Mutating a minibinder against a DUF3806 domain-containing protein

The target was a DUF3806 domain-containing protein from Ectothiorhodospiraceae, and the sequence used may represent a single domain of it. Its binding site combined aromatic side chains on strands, neighboring loops, and a helical stretch bearing positively charged arginines.

Target sequence: MEQKTIEFLAGQAHAEQVRITAELDAALRELDTEMSELAEVLRVEHIGPGVGMRDMQAEHVFRLAVRHHVWNVTEEGWGLKVCDGLPNGSLRPMWPIYGVARLRKQQLIQALPEFFVGLADAVRDAGKDETPAGRRVLSIAAAFA

Starting sequence of the 79-residue minibinder: SEEEREAAATTEARGAIKEILAMGGKESEMELLTQDYTILELKVAIRETEEAIKTANSKDLPILKNLLAFLRAKLAAAQ

Co-folded model of the target and the binder:
Amino acid sequence: MEQKTIEFLAGQAHAEQVRITAELDAALRELDTEMSELAEVLRVEHIGPGVGMRDMQAEHVFRLAVRHHVWNVTEEGWGLKVCDGLPNGSLRPMWPIYGVARLRKQQLIQALPEFFVGLADAVRDAGKDETPAGRRVLSIAAAFA
Amino acid sequence: SEEEREAAATTEARGAIKEILAMGGKESEMELLTQDYTILELKVAIRETEEAIKTANSKDLPILKNLLAFLRAKLAAAQ
């Protein structure tokens, strides 16, 4: 993922309104690809903040997570996924970030700065911050700050 | 182009359908996710819901049928 793409996503994450465009969707696909590669190498879990409207009738809270995800009998792997659930309960992977509805894309993009702070902390806590993949995560996190 | 708009609407509809299934098919979530849909997006979402019904499991099928009825009503109101 090019530095320009990272800067574009970071700009969108800090924007008051996130507009879903073909350019933004392409950037989300690049993010998904690199985060899947980094997650497979690092094998460091991080479960991000919940997003969405708190509705007393709605019990679902969506969040980004980097972990070893299990979808079904034949699909599992390390990567960045949008998940449904609680961090200390059943956390069900749903989609890559580019595969959710635009309302969720807007909310999750605005949560990226906090997500990357937590991921960087998890990489440091695992003692992997001096590896090439760990340095890359820290560099991405710094761009979102 | 018209083809690009339809492809984007397809991607959006597939995302919304999956989120609605994950949320148990609540009508409030159907309204929230589709509140700004254009006529094109409604038509594409109806098509995508009809396709999903063809392969739905027993848990998803009643939810998708309710979603289809919701989308058809919303389209009729918009025309």

All structures and binding effects described here were computed, not measured.

In the starting model, the binder's first helix lay across the site. Its Glu12 hydrogen-bonded to the backbone of target Arg102, its Glu19 formed a salt bridge with target Arg104, and its Met23 rested against target His60 and Phe62. Further along the binder, Glu29 paired with target Arg104, while Asp36 and Glu41 paired with target Arg102. Each variant was made from the parent sequence, meaning the best binder design so far, and compared with it.

1. For the Ala8Met and Lys26Gln variant, the interface was predicted to bind better. Binder Ala8, in the first helix, had made no steady contact, whereas the longer, nonpolar methionine reached target Ile20, Thr21 and Ala22. Binder loop position 26 had no lasting contact before or after, so the new packing was the likelier cause, although neither mutation was tested alone. Both were carried forward.

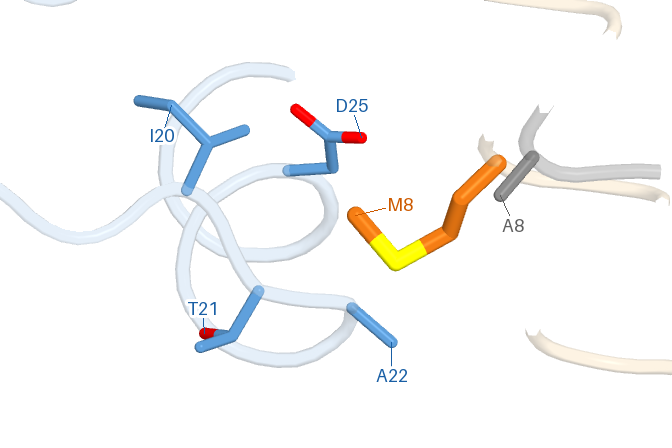
Ala8Met beside target Ile20, Thr21, Ala22 and Asp25, with the old side chain in gray, the new one in orange and target residues in blue. The close-ups each come from a single predicted structure, whose polar contacts are dashed; the text goes by what most predictions agree on, which may be fewer bonds.

2. The mutation modeled here was Glu12Asp, and it appeared to impair binding. In the binder's first helix, aspartate kept the hydrogen bond to the backbone of target Arg102 and added a salt bridge to that residue, but lost contact with target Ala101. Glutamate's extra reach may have mattered more than the added charge pair. The parent sequence was kept.

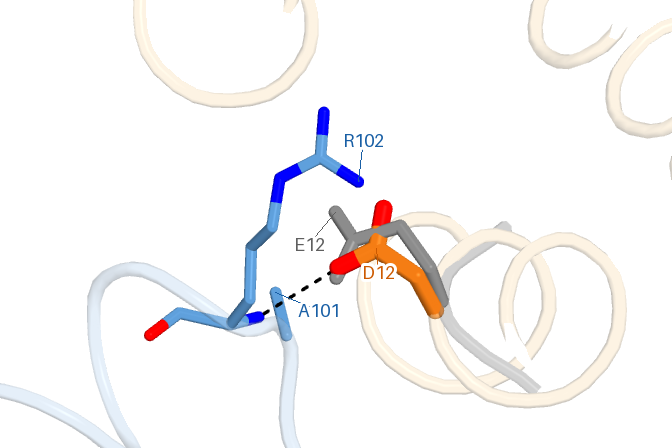
Glu12Asp with target Ala101 and Arg102.

3. In the Gly15Asn and Glu41Asp variant, predicted recognition of the target improved over the parent sequence. Binder Gly15, in the first helix, had only grazed a target loop. Asparagine settled against that loop's Gly99 and Val100 and hydrogen-bonded to the Val100 backbone, a natural partner for an amide. In the binder's third helix, Asp41 preserved the salt bridge to target Arg102. The new loop contacts plausibly outweighed some lost packing on target Trp95 and Leu103, but the mutations were not separated. Both joined the parent sequence.

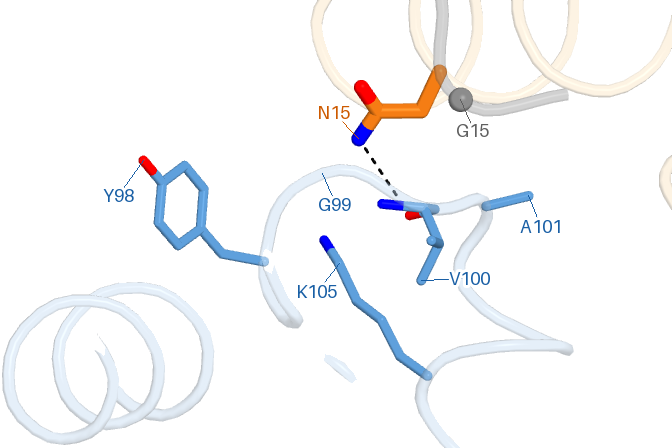
Gly15Asn with target Tyr98, Gly99, Val100 and Ala101.

4. For the binder in complex with the target, Glu29Tyr with Tyr37Phe was computed to reduce affinity sharply. Binder Glu29, in the second helix, had formed salt bridges with target Arg54 and Arg104, while neutral tyrosine offered only a hydrogen bond to Arg104. At binder loop position 37, phenylalanine scarcely reached target Arg102, against which tyrosine had packed. Either loss could have contributed, and the pair was discarded.

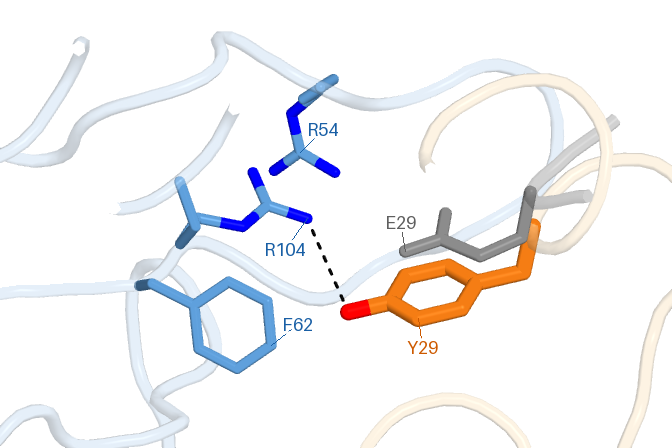
Glu29Tyr with target Arg54, Phe62 and Arg104.

5. Introduced into the parent sequence, Glu19His produced a large loss in predicted binding. Histidine in the binder's first helix still lay against target Trp95, but the salt bridge to target Arg104 and the hydrogen bond to the backbone of target Ala101 disappeared. A mostly neutral ring apparently could not replace the carboxylate, and glutamate stayed.

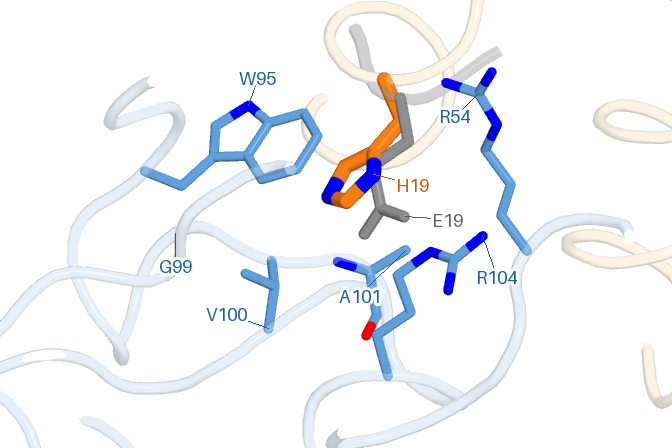
Glu19His with target Trp95, Val100, Ala101 and Arg104.

6. The Met23Leu variant was set against the parent sequence, and its modeled binding was about the same. Leucine in the binder's first helix retained the packing on target His60 and Phe62 and added target Trp95, while binder Glu29 lost its salt bridge to target Arg54. This aromatic patch seemed to accept either nonpolar side chain. The mutation was not adopted.

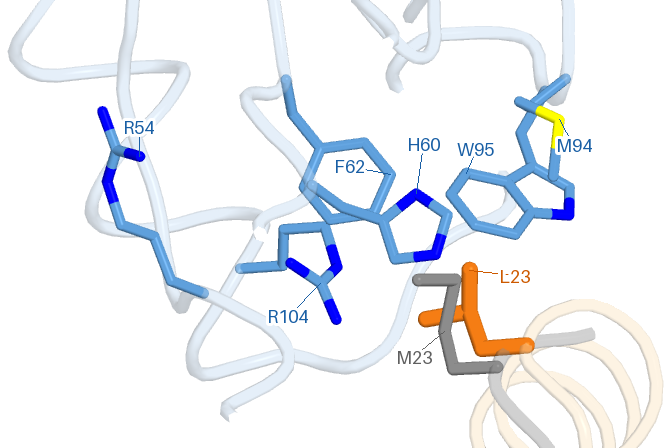
Met23Leu with target His60, Phe62 and Trp95.

7. For the Glu12Leu variant, the interface was predicted to bind far worse. Binder Glu12 had packed against target Ala101 and Arg102, but the variant could not be placed reliably on the target. Leucine's side chain cannot hydrogen-bond to the Arg102 backbone, which may explain the loss. The parent sequence stood.

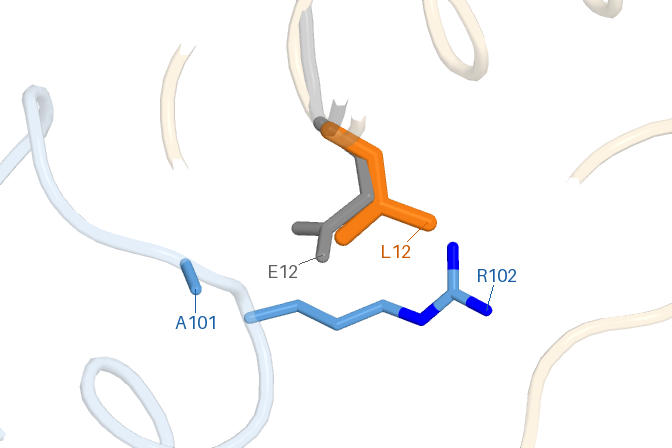
Glu12Leu laid onto the earlier design's pose, with target Ala101 and Arg102.

8. Modeled together, Glu19Arg and Asp41Leu appeared to impair binding severely. The original binder acids had paired with target Arg104 and Arg102, respectively, and no dependable arrangement of the complex emerged without them. Charge repulsion at position 19 and a missing salt bridge at position 41 were both plausible causes. Neither mutation was kept.

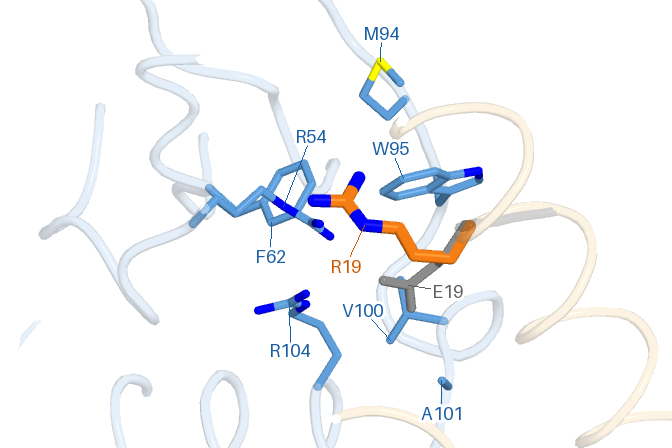
Glu19Arg superimposed on the earlier design's pose, with target Arg54, Trp95 and Arg104.

9. In the Ala16Val and Gln35Ile variant, computed recognition of the target roughly equaled that of the parent sequence. Valine in the binder's first helix only brushed target Ala101, as alanine had. In the second helix, isoleucine gave up glutamine's contact with target Leu103, while binder Leu32 gained one. The added nonpolar bulk seemed to find little to grip, and the pair was left out.

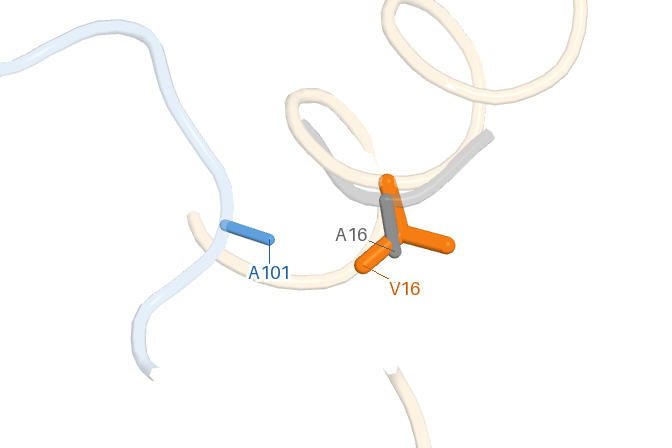
Ala16Val with target Ala101.

10. For the binder in complex with the target, Leu32Ala was predicted to enhance affinity. Leucine in the binder's second helix had only skimmed target Leu103 and Arg104. Alanine packed against target Met53, and binder Leu33 regained contact with target Leu103. A smaller side chain may have let the helix sit more comfortably, even though some contacts were lost, including the salt bridge from binder Glu29 to target Arg54. Leu32Ala entered the parent sequence.

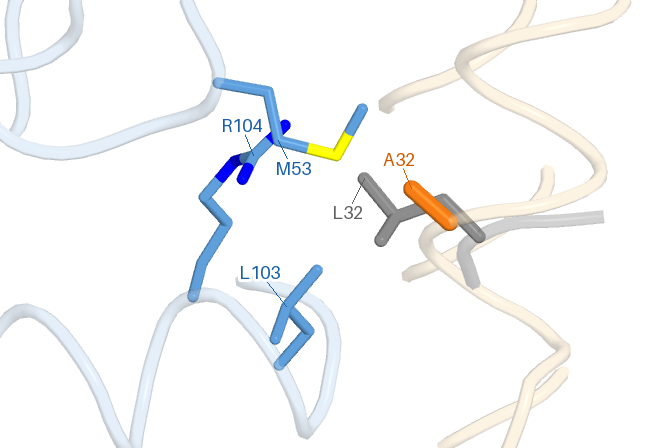
Leu32Ala with target Met53, Leu103 and Arg104.

11. Introduced into the parent sequence, Asn15Arg and Tyr37Phe produced a steep loss in computed binding. Binder Asn15 had hydrogen-bonded to the backbone of target Val100, and binder Tyr37 had leaned on target Arg102. The variant's position was too uncertain to assign new contacts. A long, positive side chain might fit poorly near this arginine-rich surface, but its effect was not isolated. Both mutations were dropped.

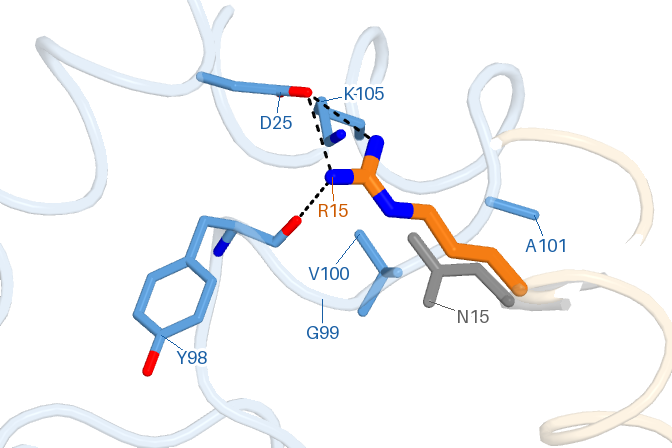
Asn15Arg with target Gly99, Val100 and Lys105.

12. The Glu12Trp and Gln26Gly variant was compared with the parent sequence, and its predicted binding was far inferior. No trustworthy bound structure was obtained. Since binder Gln26 had made no steady contact, suspicion fell on the bulky tryptophan replacing glutamate beside target Ala101 and Arg102, although glycine could also have loosened the binder's loop. The parent sequence was unchanged.

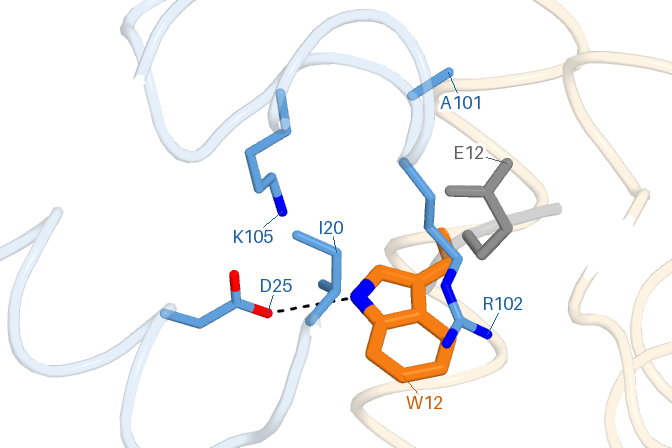
Glu12Trp with target Ala101, Arg102 and Lys105.

13. For the Glu27Pro and Leu33Met variant, the interface was predicted to bind much as before. Both positions lay in the binder's second helix, and position 27 had no stable target contact in either form. Methionine touched target Ala101 and Leu103 more lightly than leucine had, a loss perhaps offset by binder Glu19 gaining contact with target Val100. Neither mutation was carried forward.

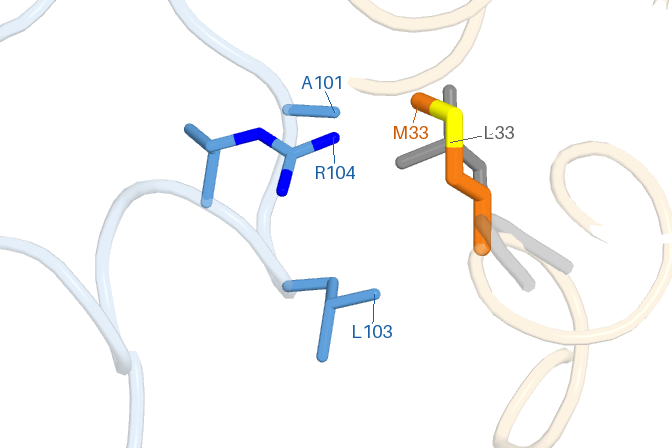
Leu33Met with target Ala101, Leu103 and Arg104.

14. The mutations modeled in this case were Met8Asp and Asp36His, and they appeared to weaken binding greatly. The binder had no reliable placement, so only the old contacts offered clues. Aspartate put a charge where methionine had packed against target Ile20, Thr21 and Ala22, while histidine removed a binder loop acid that had paired with target Arg102. Either could have been costly, and both were rejected.

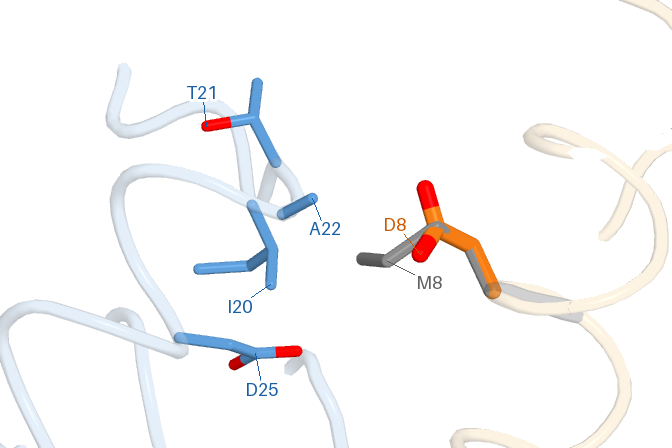
Met8Asp laid onto the earlier design's pose, with target Ile20, Thr21, Ala22 and Asp25.

15. In the Glu19Ile variant, predicted recognition of the target was much poorer than in the parent sequence, and the bound geometry was unresolved. Isoleucine's side chain could supply neither glutamate's salt bridge to target Arg104 nor its hydrogen bond to target Ala101. Nonpolar character alone seemed insufficient, even beside target Trp95, and the mutation was set aside.

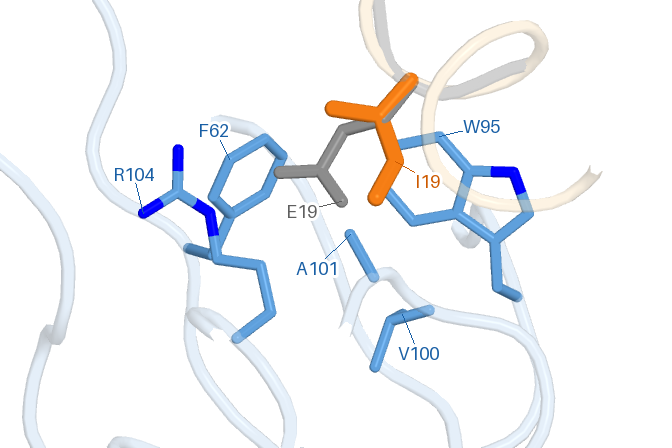
Glu19Ile overlaid on the earlier design's pose, with target Trp95, Ala101 and Arg104.

16. For the binder in complex with the target, Glu19Gln with Ser28Tyr was computed to reduce affinity greatly. Glutamine, similar in shape to glutamate but uncharged, kept the packing on target Trp95 and the hydrogen bond to target Ala101, yet lost the salt bridge to target Arg104. In the binder's second helix, tyrosine traded serine's glancing contact with target Met53 for one with target His60. This pointed to the missing charge, though tyrosine may have contributed. Neither was retained.

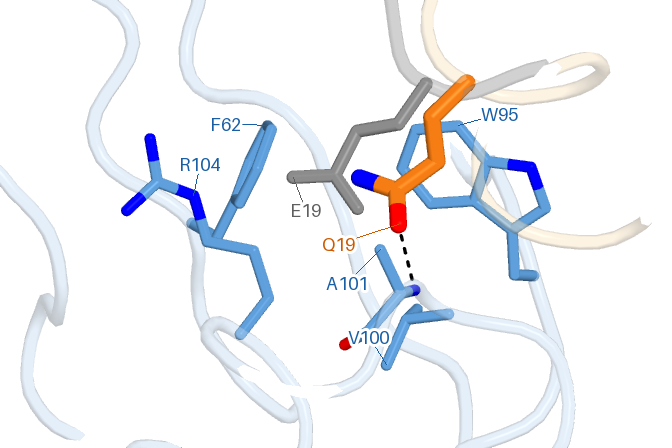
Glu19Gln with target Trp95, Ala101 and Arg104.

17. Introduced into the parent sequence, Glu19Lys produced a large loss in predicted binding, with no credible placement on the target. Lysine reversed the charge that had faced target Arg104, presumably turning attraction into repulsion. The binder kept Glu19.

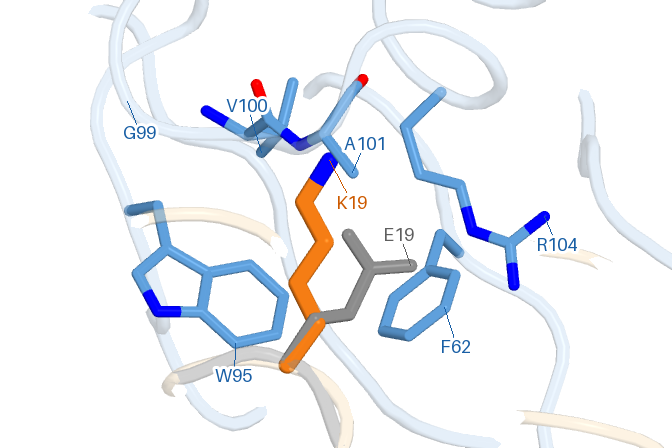
Glu19Lys laid onto the earlier design's pose, with target Trp95, Ala101 and Arg104.

18. The Tyr37Phe and Ile39Pro variant was set against the parent sequence, and its modeled binding was inferior. Without its hydroxyl, the ring at binder position 37 kept only marginal contact with target Arg102. Binder position 39 had no steady contact before or after, but proline could have disturbed the third helix. The two effects could not be separated, and the pair was discarded.

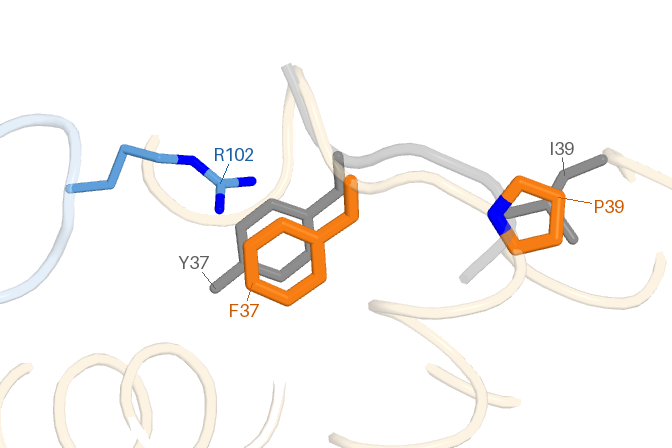
Tyr37Phe and Ile39Pro with target Arg102.

19. For the Asn15Met and Ala22Trp variant, the interface was predicted to bind about as well as before. In the binder's first helix, alanine had contacted only target Trp95, whereas tryptophan also reached target Phe62, Asp84, Arg92 and Met94 and hydrogen-bonded to Asp84. Methionine lay against target Gly99, Val100 and Ala101 but lacked asparagine's hydrogen bond to the Val100 backbone. Gains and losses may have canceled, and the parent sequence was retained.

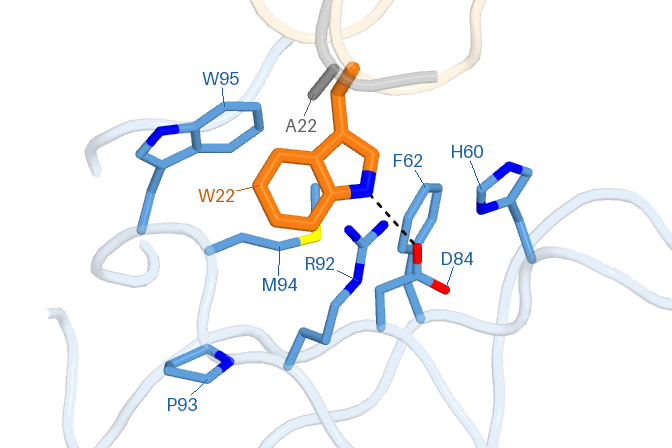
Ala22Trp with target Phe62, Asp84, Arg92, Met94 and Trp95.

The best design carried Ala8Met, Gly15Asn, Lys26Gln, Leu32Ala and Glu41Asp. It was predicted to bind far better than the starting design, and its interface was modeled with confidence.

Final sequence: SEEEREAMATTEARNAIKEILAMGGQESEMEALTQDYTILDLKVAIRETEEAIKTANSKDLPILKNLLAFLRAKLAAAQ

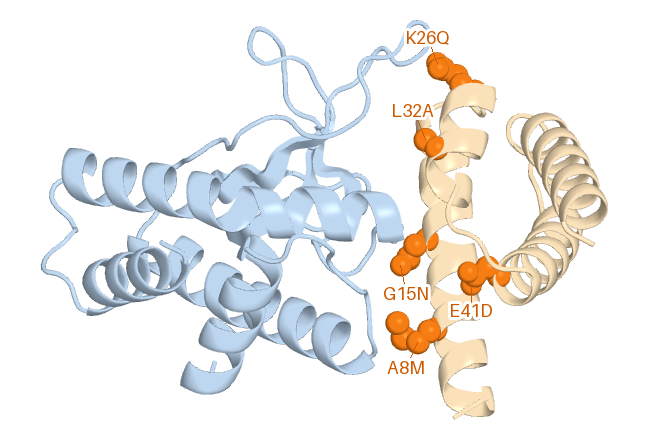
The whole final complex, with the target in pale blue, the binder in pale orange and side chains that differ from the start as orange spheres.

The predictions favored a binder that met target Arg102 and Arg104 with acidic side chains. The clearest requirements were binder Glu19, where every neutral or positive replacement tried fared far worse, and binder Glu12, where even aspartate fell short. Binder Glu29, Asp36 and Asp41 completed the charge pairing, and binder Tyr37 packed against target Arg102, although these positions were only changed alongside others.

Around this core, the favored binder had a small residue at position 32 and, on the evidence of paired mutations, a nonpolar methionine at 8 and a backbone-bonding asparagine at 15. Binder positions 23 and 33 tolerated either leucine or methionine. The predictions argued against removing or reversing the interface's negative charges, and against adding bulk on the assumption that more contact means tighter binding.